A minibinder at the strand edge of a Uma2 family endonuclease

The starting design is an 81-residue minibinder that lays its third strand alongside a strand of its target, a Uma2 family endonuclease from Aphanizomenonaceae. All structures and outcomes here come from computational prediction, not measurement.

Target sequence: MPFYAIYEVEKSSVEVYHLVDGKYEKMPANERGHFPIPPMGVELGIQQDTEIPCLRWWTRDGEMLLTGNERADEQQRRADEQQQRADQERQQKEKLAAYLKSIGVNPDEIP

Starting design: QDELEEFIKYLRRFKKLFKKKGLPIEFQDVLLPSGNYILEWIGYSRDPNDPNSYRQYVFFWYVEKNTLDEYLKFAKEILAQ

The predicted pose of the binder on its target:
Amino acid sequence: MPFYAIYEVEKSSVEVYHLVDGKYEKMPANERGHFPIPPMGVELGIQQDTEIPCLRWWTRDGEMLLTGNERADEQQRRADEQQQRADQERQQKEKLAAYLKSIGVNPDEIP
Amino acid sequence: QDELEEFIKYLRRFKKLFKKKGLPIEFQDVLLPSGNYILEWIGYSRDPNDPNSYRQYVFFWYVEKNTLDEYLKFAKEILAQ
Repeated sequence: MPFYAIYEVEKSSVEVYHLVDGKYEKMPANERGHFPIPPMGVELGIQQDTEIPCLRWWTRDGEMLLTGNERADEQQRRADEQQQRADQERQQKEKLAAYLKSIGVNPDEIP
Repeated sequence: QDELEEFIKYLRRFKKLFKKKGLPIEFQDVLLPSGNYILEWIGYSRDPNDPNSYRQYVFFWYVEKNTLDEYLKFAKEILAQ
């Protein structure tokens, strides 16, 4: 267990500790206010733009990483949007076909 | 191998401590750009210096994708008990 963090939720403060020669030493934050974790190539930091700030992982470019649950939720959302678009396209085609039929045109004869 | 055994012992110790206090524990994974993972668990307790504040203890472990399923299997078993 080379690293751990203590996050004080109401204070929005975080301390990160690193195991060095059998003793945990407190790590300094960088200029972004994040804690780089060198073996992992990412940073630990507080997400400030939410109603309740929470502790997240960030790339060195400042992009927030998603949890497994969040990745699953995003995949479900994309699937729902794809289904909605397919339903809308089907309904539009059905409306056109019904209109053409109502004016005496066989919709199957239109390319 | 020794890393997995250490992970298991540490997670059991902290689960026992938090369960004794009736405090919740969360477990989650984070996919890194390298394709490897961070496994983390979050223990909640009251701030000992401020009884009206909550404190999260976040412990995290770097895990290569080749071994991820083994770590997840044990973590799920330990946290479900």

Binder residues Tyr54, Gln56 and Val58 make backbone hydrogen bonds to the target's Val9, Tyr7 and Ala5, respectively. Further along, the binder's Phe60 sits among target residues Phe3, Tyr4, Ile37, Met40, Leu44 and Trp57. From the binder's other strands, Val30, Leu32 and Ile38 cover adjoining hydrophobic surface, while Asp29 forms a salt bridge with target Arg71.

1. The E40D form of the binder is predicted to grip the target about as tightly as the starting design. Glutamate and aspartate both hydrogen-bond from the second strand to target Trp57, and the shorter acid also rests against it. Either length apparently serves, and Glu40 stays.

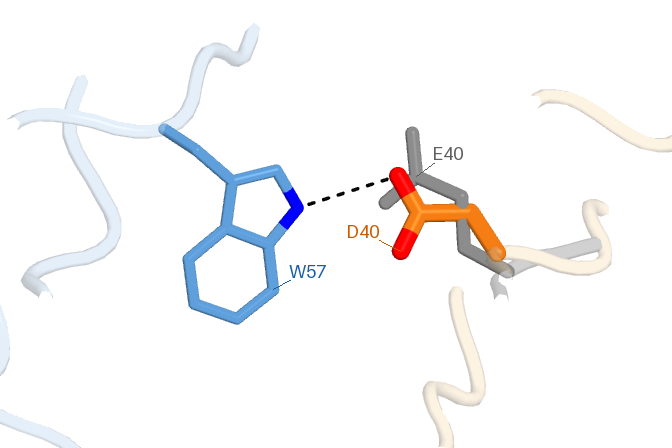
E40D beside target Trp57, with the old side chain in gray, the new one in orange and the target in blue. Only one of the repeated predictions is pictured each time, with dashes for its possible hydrogen bonds; only those that persist from model to model count as bonds in the text.

2. Under Q56E, modelled binding is essentially unaffected. Glutamate keeps the backbone pairing with target Tyr7 and the packing against Tyr7 and Val9, although binder Trp61 loses touch with target Met1. The hydrogen bonding here runs through the main chain, which may be why a charge is tolerated. The swap is not kept.

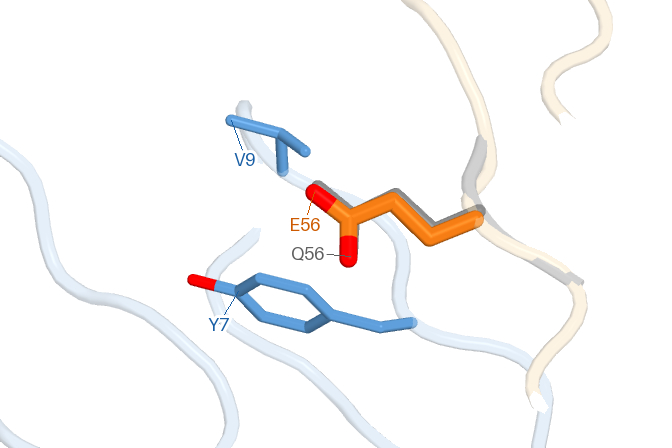
Q56E with target Tyr7 and Val9.

3. With Y54R, the predicted complex seems more tightly bound. Tyrosine, at the start of the third strand, already makes backbone hydrogen bonds with target Val9 and Glu10. Arginine preserves these, lies against both residues and adds a salt bridge to Glu10, while binder Gln56 comes off Val9. Matching the target's negative charge is the likely benefit, and this becomes the best design so far.

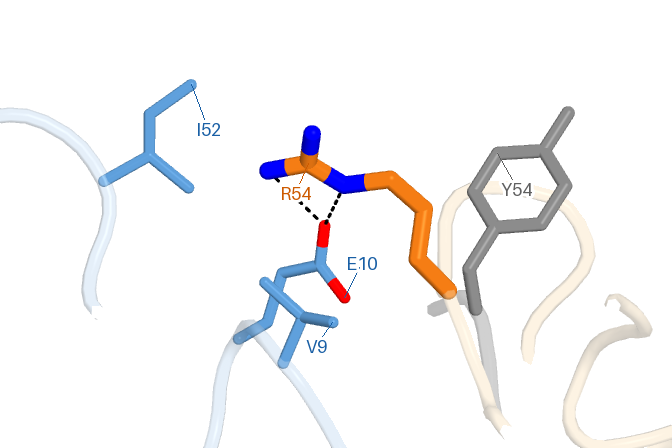
Y54R with target Val9, Glu10 and Ile52.

4. For L31I+F60W+Y62F, binding is expected to fall. Binder positions 31 and 62 keep their respective target partners, Arg71 and Met40. The tryptophan at 60 stays in the hydrophobic pocket but trades target Ile37 for Ala5. Its larger ring may fit less well, though the loss cannot be assigned to any single swap, and none is retained.

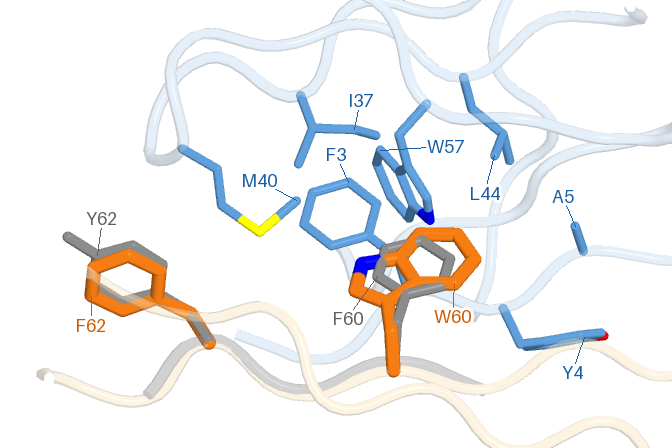
F60W+Y62F among target Phe3, Tyr4, Ala5, Ile37, Met40, Leu44 and Trp57.

5. Next comes V30F+L32K+V58Q, and computed binding drops sharply. The new Phe30 extends valine's reach to target Leu66 and Thr67, Lys32 adds a hydrogen bond to the backbone of target Met40, and Gln58 picks up target Leu55. Binder Pro33, meanwhile, leaves target Leu65. Crowding by the ring, or the cost of stripping water from polar groups on a greasy surface, could outweigh the added contacts. The set is discarded with its individual effects unresolved.

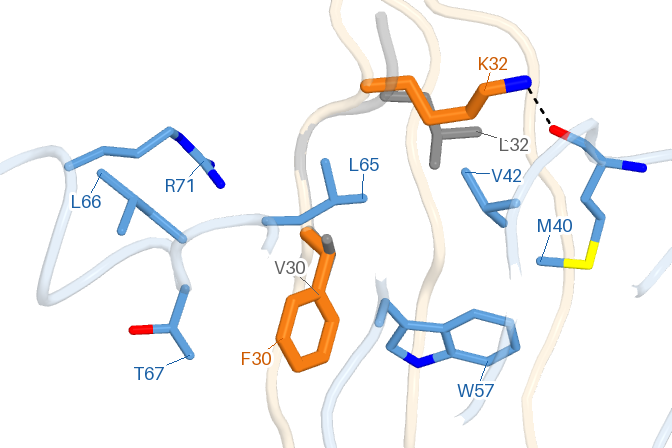
V30F+L32K with target Met40, Val42, Trp57, Leu65, Leu66, Thr67 and Arg71.

6. Applied to the best design so far, Y10M is predicted to be neutral for binding. In that design Tyr10, on the binder's first helix, has no persistent target contact, and methionine only grazes target Met1. So marginal a touch is consistent with little change, and the swap is left behind.

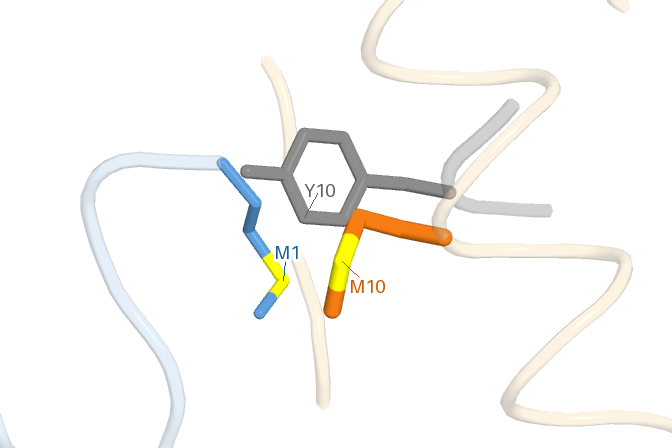
Y10M near target Met1.

7. The Y10H form grips the target more tightly in the prediction. Histidine, like the tyrosine it replaces, makes no lasting contact with the target, so the contacts do not explain why it helps where methionine does not. His10 joins Arg54 in the best design so far.

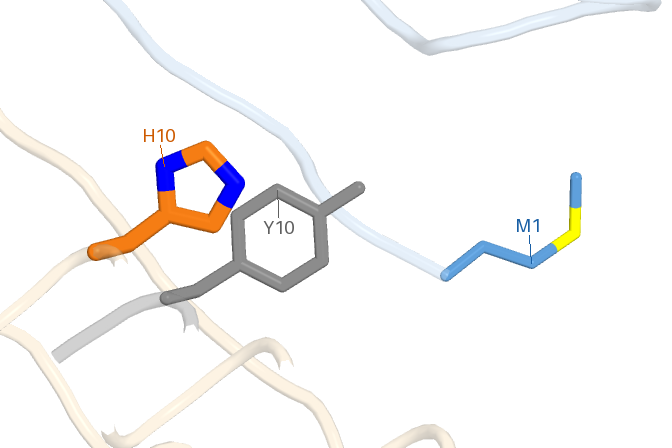
Y10H near target Met1.

8. Under E64P, modelled binding is worse. Neither residue engages the target from this binder loop, but nearby binder Trp61 loses its packing against target Pro2. Proline restricts the backbone and could disturb the end of the third strand, an indirect and uncertain explanation. Glu64 stays.

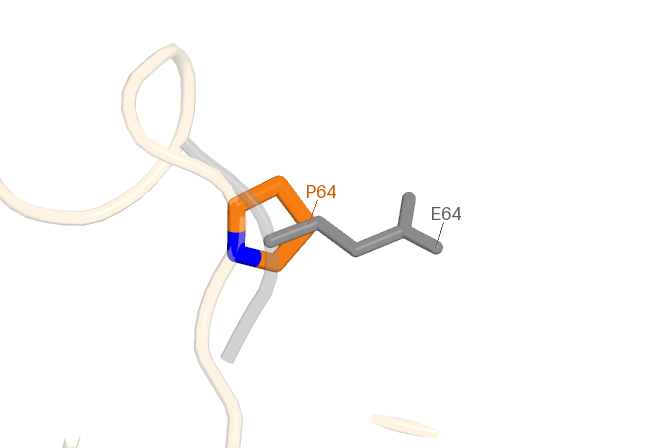
E64P in a binder loop, with no target residue close enough to draw.

9. With F18M, the computed complex seems more loosely bound. This loop position has no stable target contact before or after. Elsewhere some packing is gained, but binder Arg54 loses its packing on target Val9 and its backbone hydrogen bond to target Glu10. Perhaps the phenylalanine supports the binder's own fold and thereby its seating. Phe18 is retained.

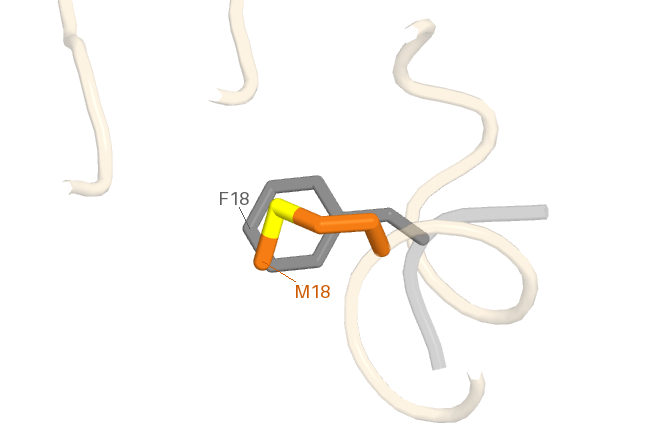
F18M, with the old binder laid onto the new pose and no target residue within drawing range.

10. For R54Y, binding is expected to fall steeply. Restoring tyrosine leaves only the backbone pairing with target Val9; the salt bridge and hydrogen bond to target Glu10 disappear, along with packing on both residues. This reversal, now with His10 in the binder, supports the inference that arginine's charge and reach suit the site. Arg54 stays.

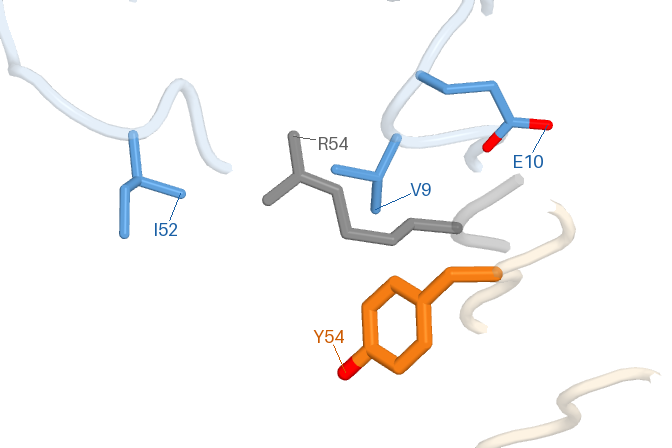
R54Y with target Val9, Glu10 and Ile52.

11. On trying R55Y, predicted binding drops. Tyrosine lies against target Ile6 and Glu8 as arginine does, but offers Glu8 a hydrogen bond in place of a salt bridge. A neutral partner seems a poorer match for that carboxylate, even with new packing from the binder's first helix. Binder Phe60 also loses contact with target Tyr4. Arg55 is kept.

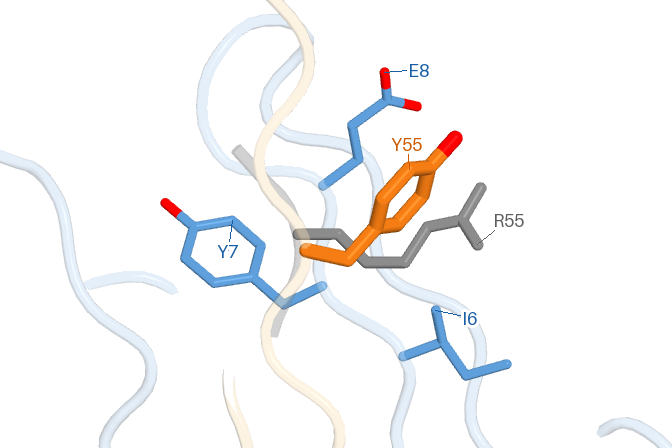
R55Y with target Ile6, Tyr7 and Glu8.

12. Applied to the best design so far, F60N strongly disfavors modelled binding. Phenylalanine nestles among target Phe3, Tyr4, Ile37, Met40, Leu44 and Trp57, and its backbone pairs with Phe3. Asparagine retains only the Trp57 contact and loses even that backbone bond. A small polar amide presumably leaves the hydrophobic pocket unfilled and loosens the strand here, so Phe60 remains.

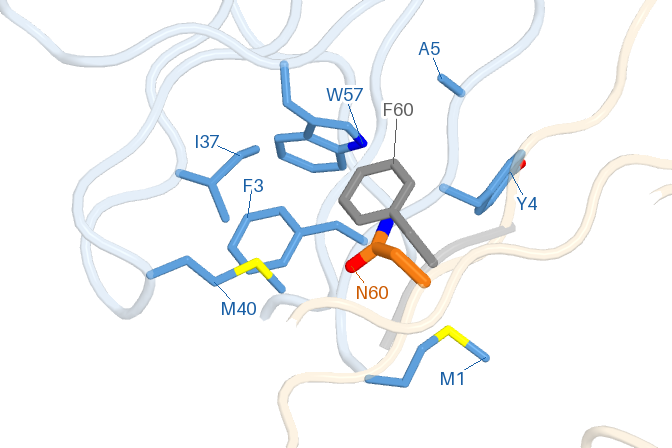
F60N among target Met1, Phe3, Tyr4, Ala5, Ile37, Met40 and Trp57.

13. The F60V form is predicted to grip the target less tightly. Valine preserves the backbone bond to target Phe3 and touches Phe3 and Trp57, but falls short of the rest of the pocket. The penalty is milder than with asparagine, suggesting that hydrophobic character does part of the job and the ring's size and shape do the rest. Phe60 again stays.

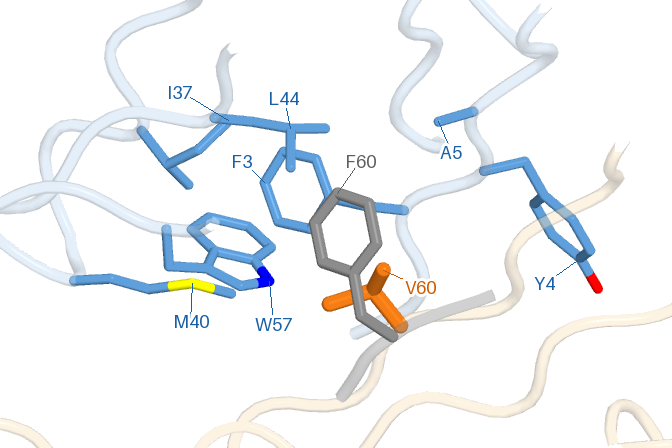
F60V among target Phe3, Tyr4, Ala5, Ile37, Met40, Leu44 and Trp57.

14. Under Q28M, computed binding is worse. Both side chains merely brush target Thr67 from the binder's first strand. Elsewhere binder Trp61 parts from target Pro2, while binder Asp47 no longer sits near the like charge of target Glu8. These mixed changes give no clear reason for the loss, and Gln28 is retained.

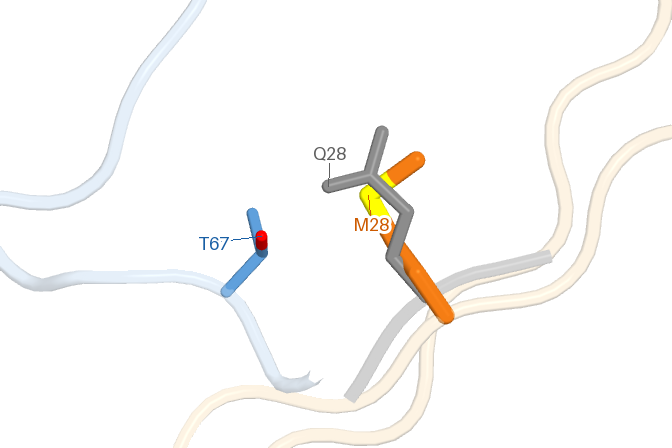
Q28M near target Thr67.

15. With L32V+E40K+R55Q, the predicted complex seems far more loosely bound. Val32 still meets target Val42, but Lys40 hydrogen-bonds to the backbone of target Leu55 instead of to Trp57. Gln55 gives up the salt bridge to target Glu8 and the packing on Ile6, only skimming Tyr7 and Glu8. Binder Arg54 also loses some contact with target Glu10. Weaker charge pairing would fit the R55Y result, but any of these swaps may contribute, and all are dropped.

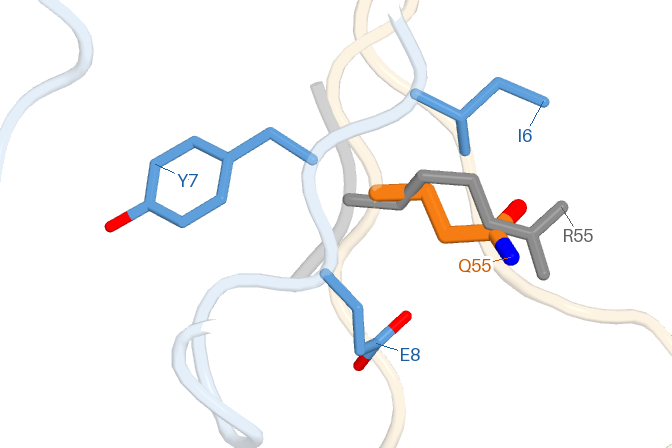
R55Q with target Ile6, Tyr7 and Glu8.

16. For W41I+Y62L+K65G, binding is expected to rise. Leucine takes over tyrosine's packing against target Met40, while binder positions 41 and 65 have no consistent target contact in either form. The new contacts are on the binder's first helix: His10 meets target Pro2, and Arg13 lies against target Tyr24 and hydrogen-bonds to the backbone of target Gly22. Binder Phe59 leaves target Tyr4. Smaller side chains may let the helix settle differently, though no individual swap can take the credit. All three enter the best design so far.

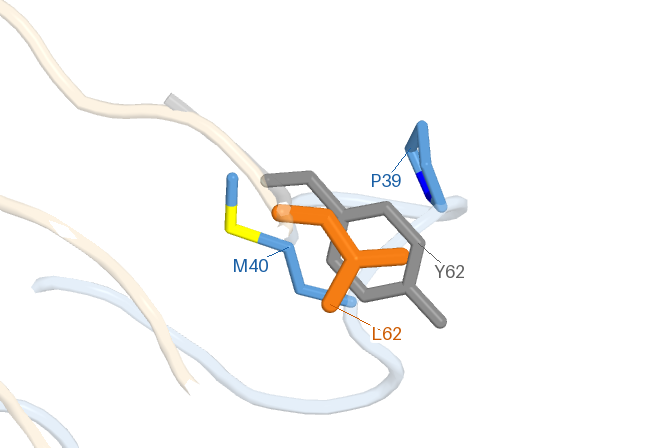
Y62L with target Pro39 and Met40.

17. On trying E26I, modelled binding holds about steady. Neither glutamate nor isoleucine makes sustained contact with the target from this first-strand position, which probably explains why so different a side chain matters so little. Glu26 stays.

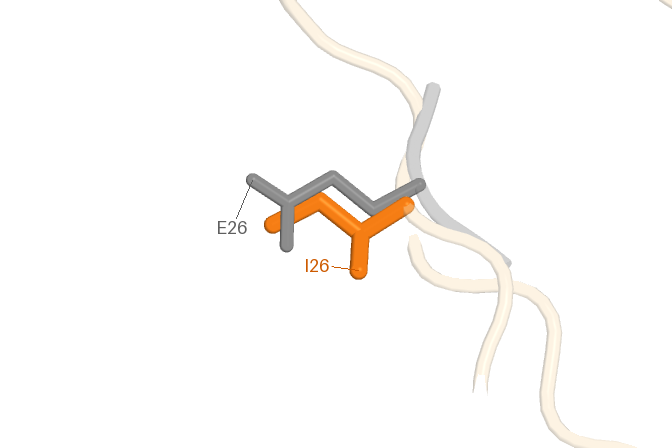
E26I on the binder's first strand, with no target residue near enough to show.

The best design overall is the one from trial 16. It carries Y10H+W41I+Y54R+Y62L+K65G, has a confidently modelled interface, and is predicted to bind far better than the start.

Final design: QDELEEFIKHLRRFKKLFKKKGLPIEFQDVLLPSGNYILEIIGYSRDPNDPNSRRQYVFFWLVEGNTLDEYLKFAKEILAQ

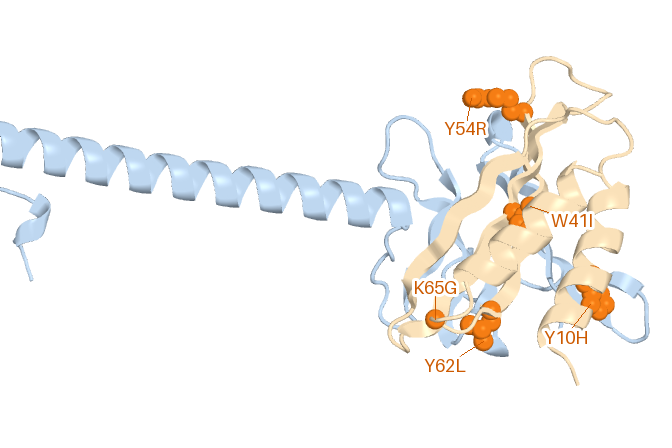
The whole final complex, with the target in pale blue, the binder in pale orange and side chains that differ from the start as orange spheres.

The predictions favor a binder strand that pairs its backbone with the target's strand through positions 54, 56 and 58, and whose side chains match two kinds of surface. At the acidic end, they favor arginines at 54 and 55, facing target Glu10 and Glu8. At the hydrophobic end, they favor phenylalanine at 60 over valine and especially asparagine. Around it, the best design keeps aliphatic residues at 30, 32, 38 and 62, an acid at 40 for target Trp57, and Asp29 for target Arg71. Histidine at binder position 10 and the combination of Ile41, Leu62 and Gly65 are also preferred, for less evident reasons.

The predictions argue against removing either arginine's charge or shrinking the side chain at 60. More tentatively, since those swaps came in groups, they discourage larger rings or new polar side chains on the hydrophobic face. Positions with little or no target contact also need care, as proline at 64 and methionine at 18 or 28 each weaken predicted binding.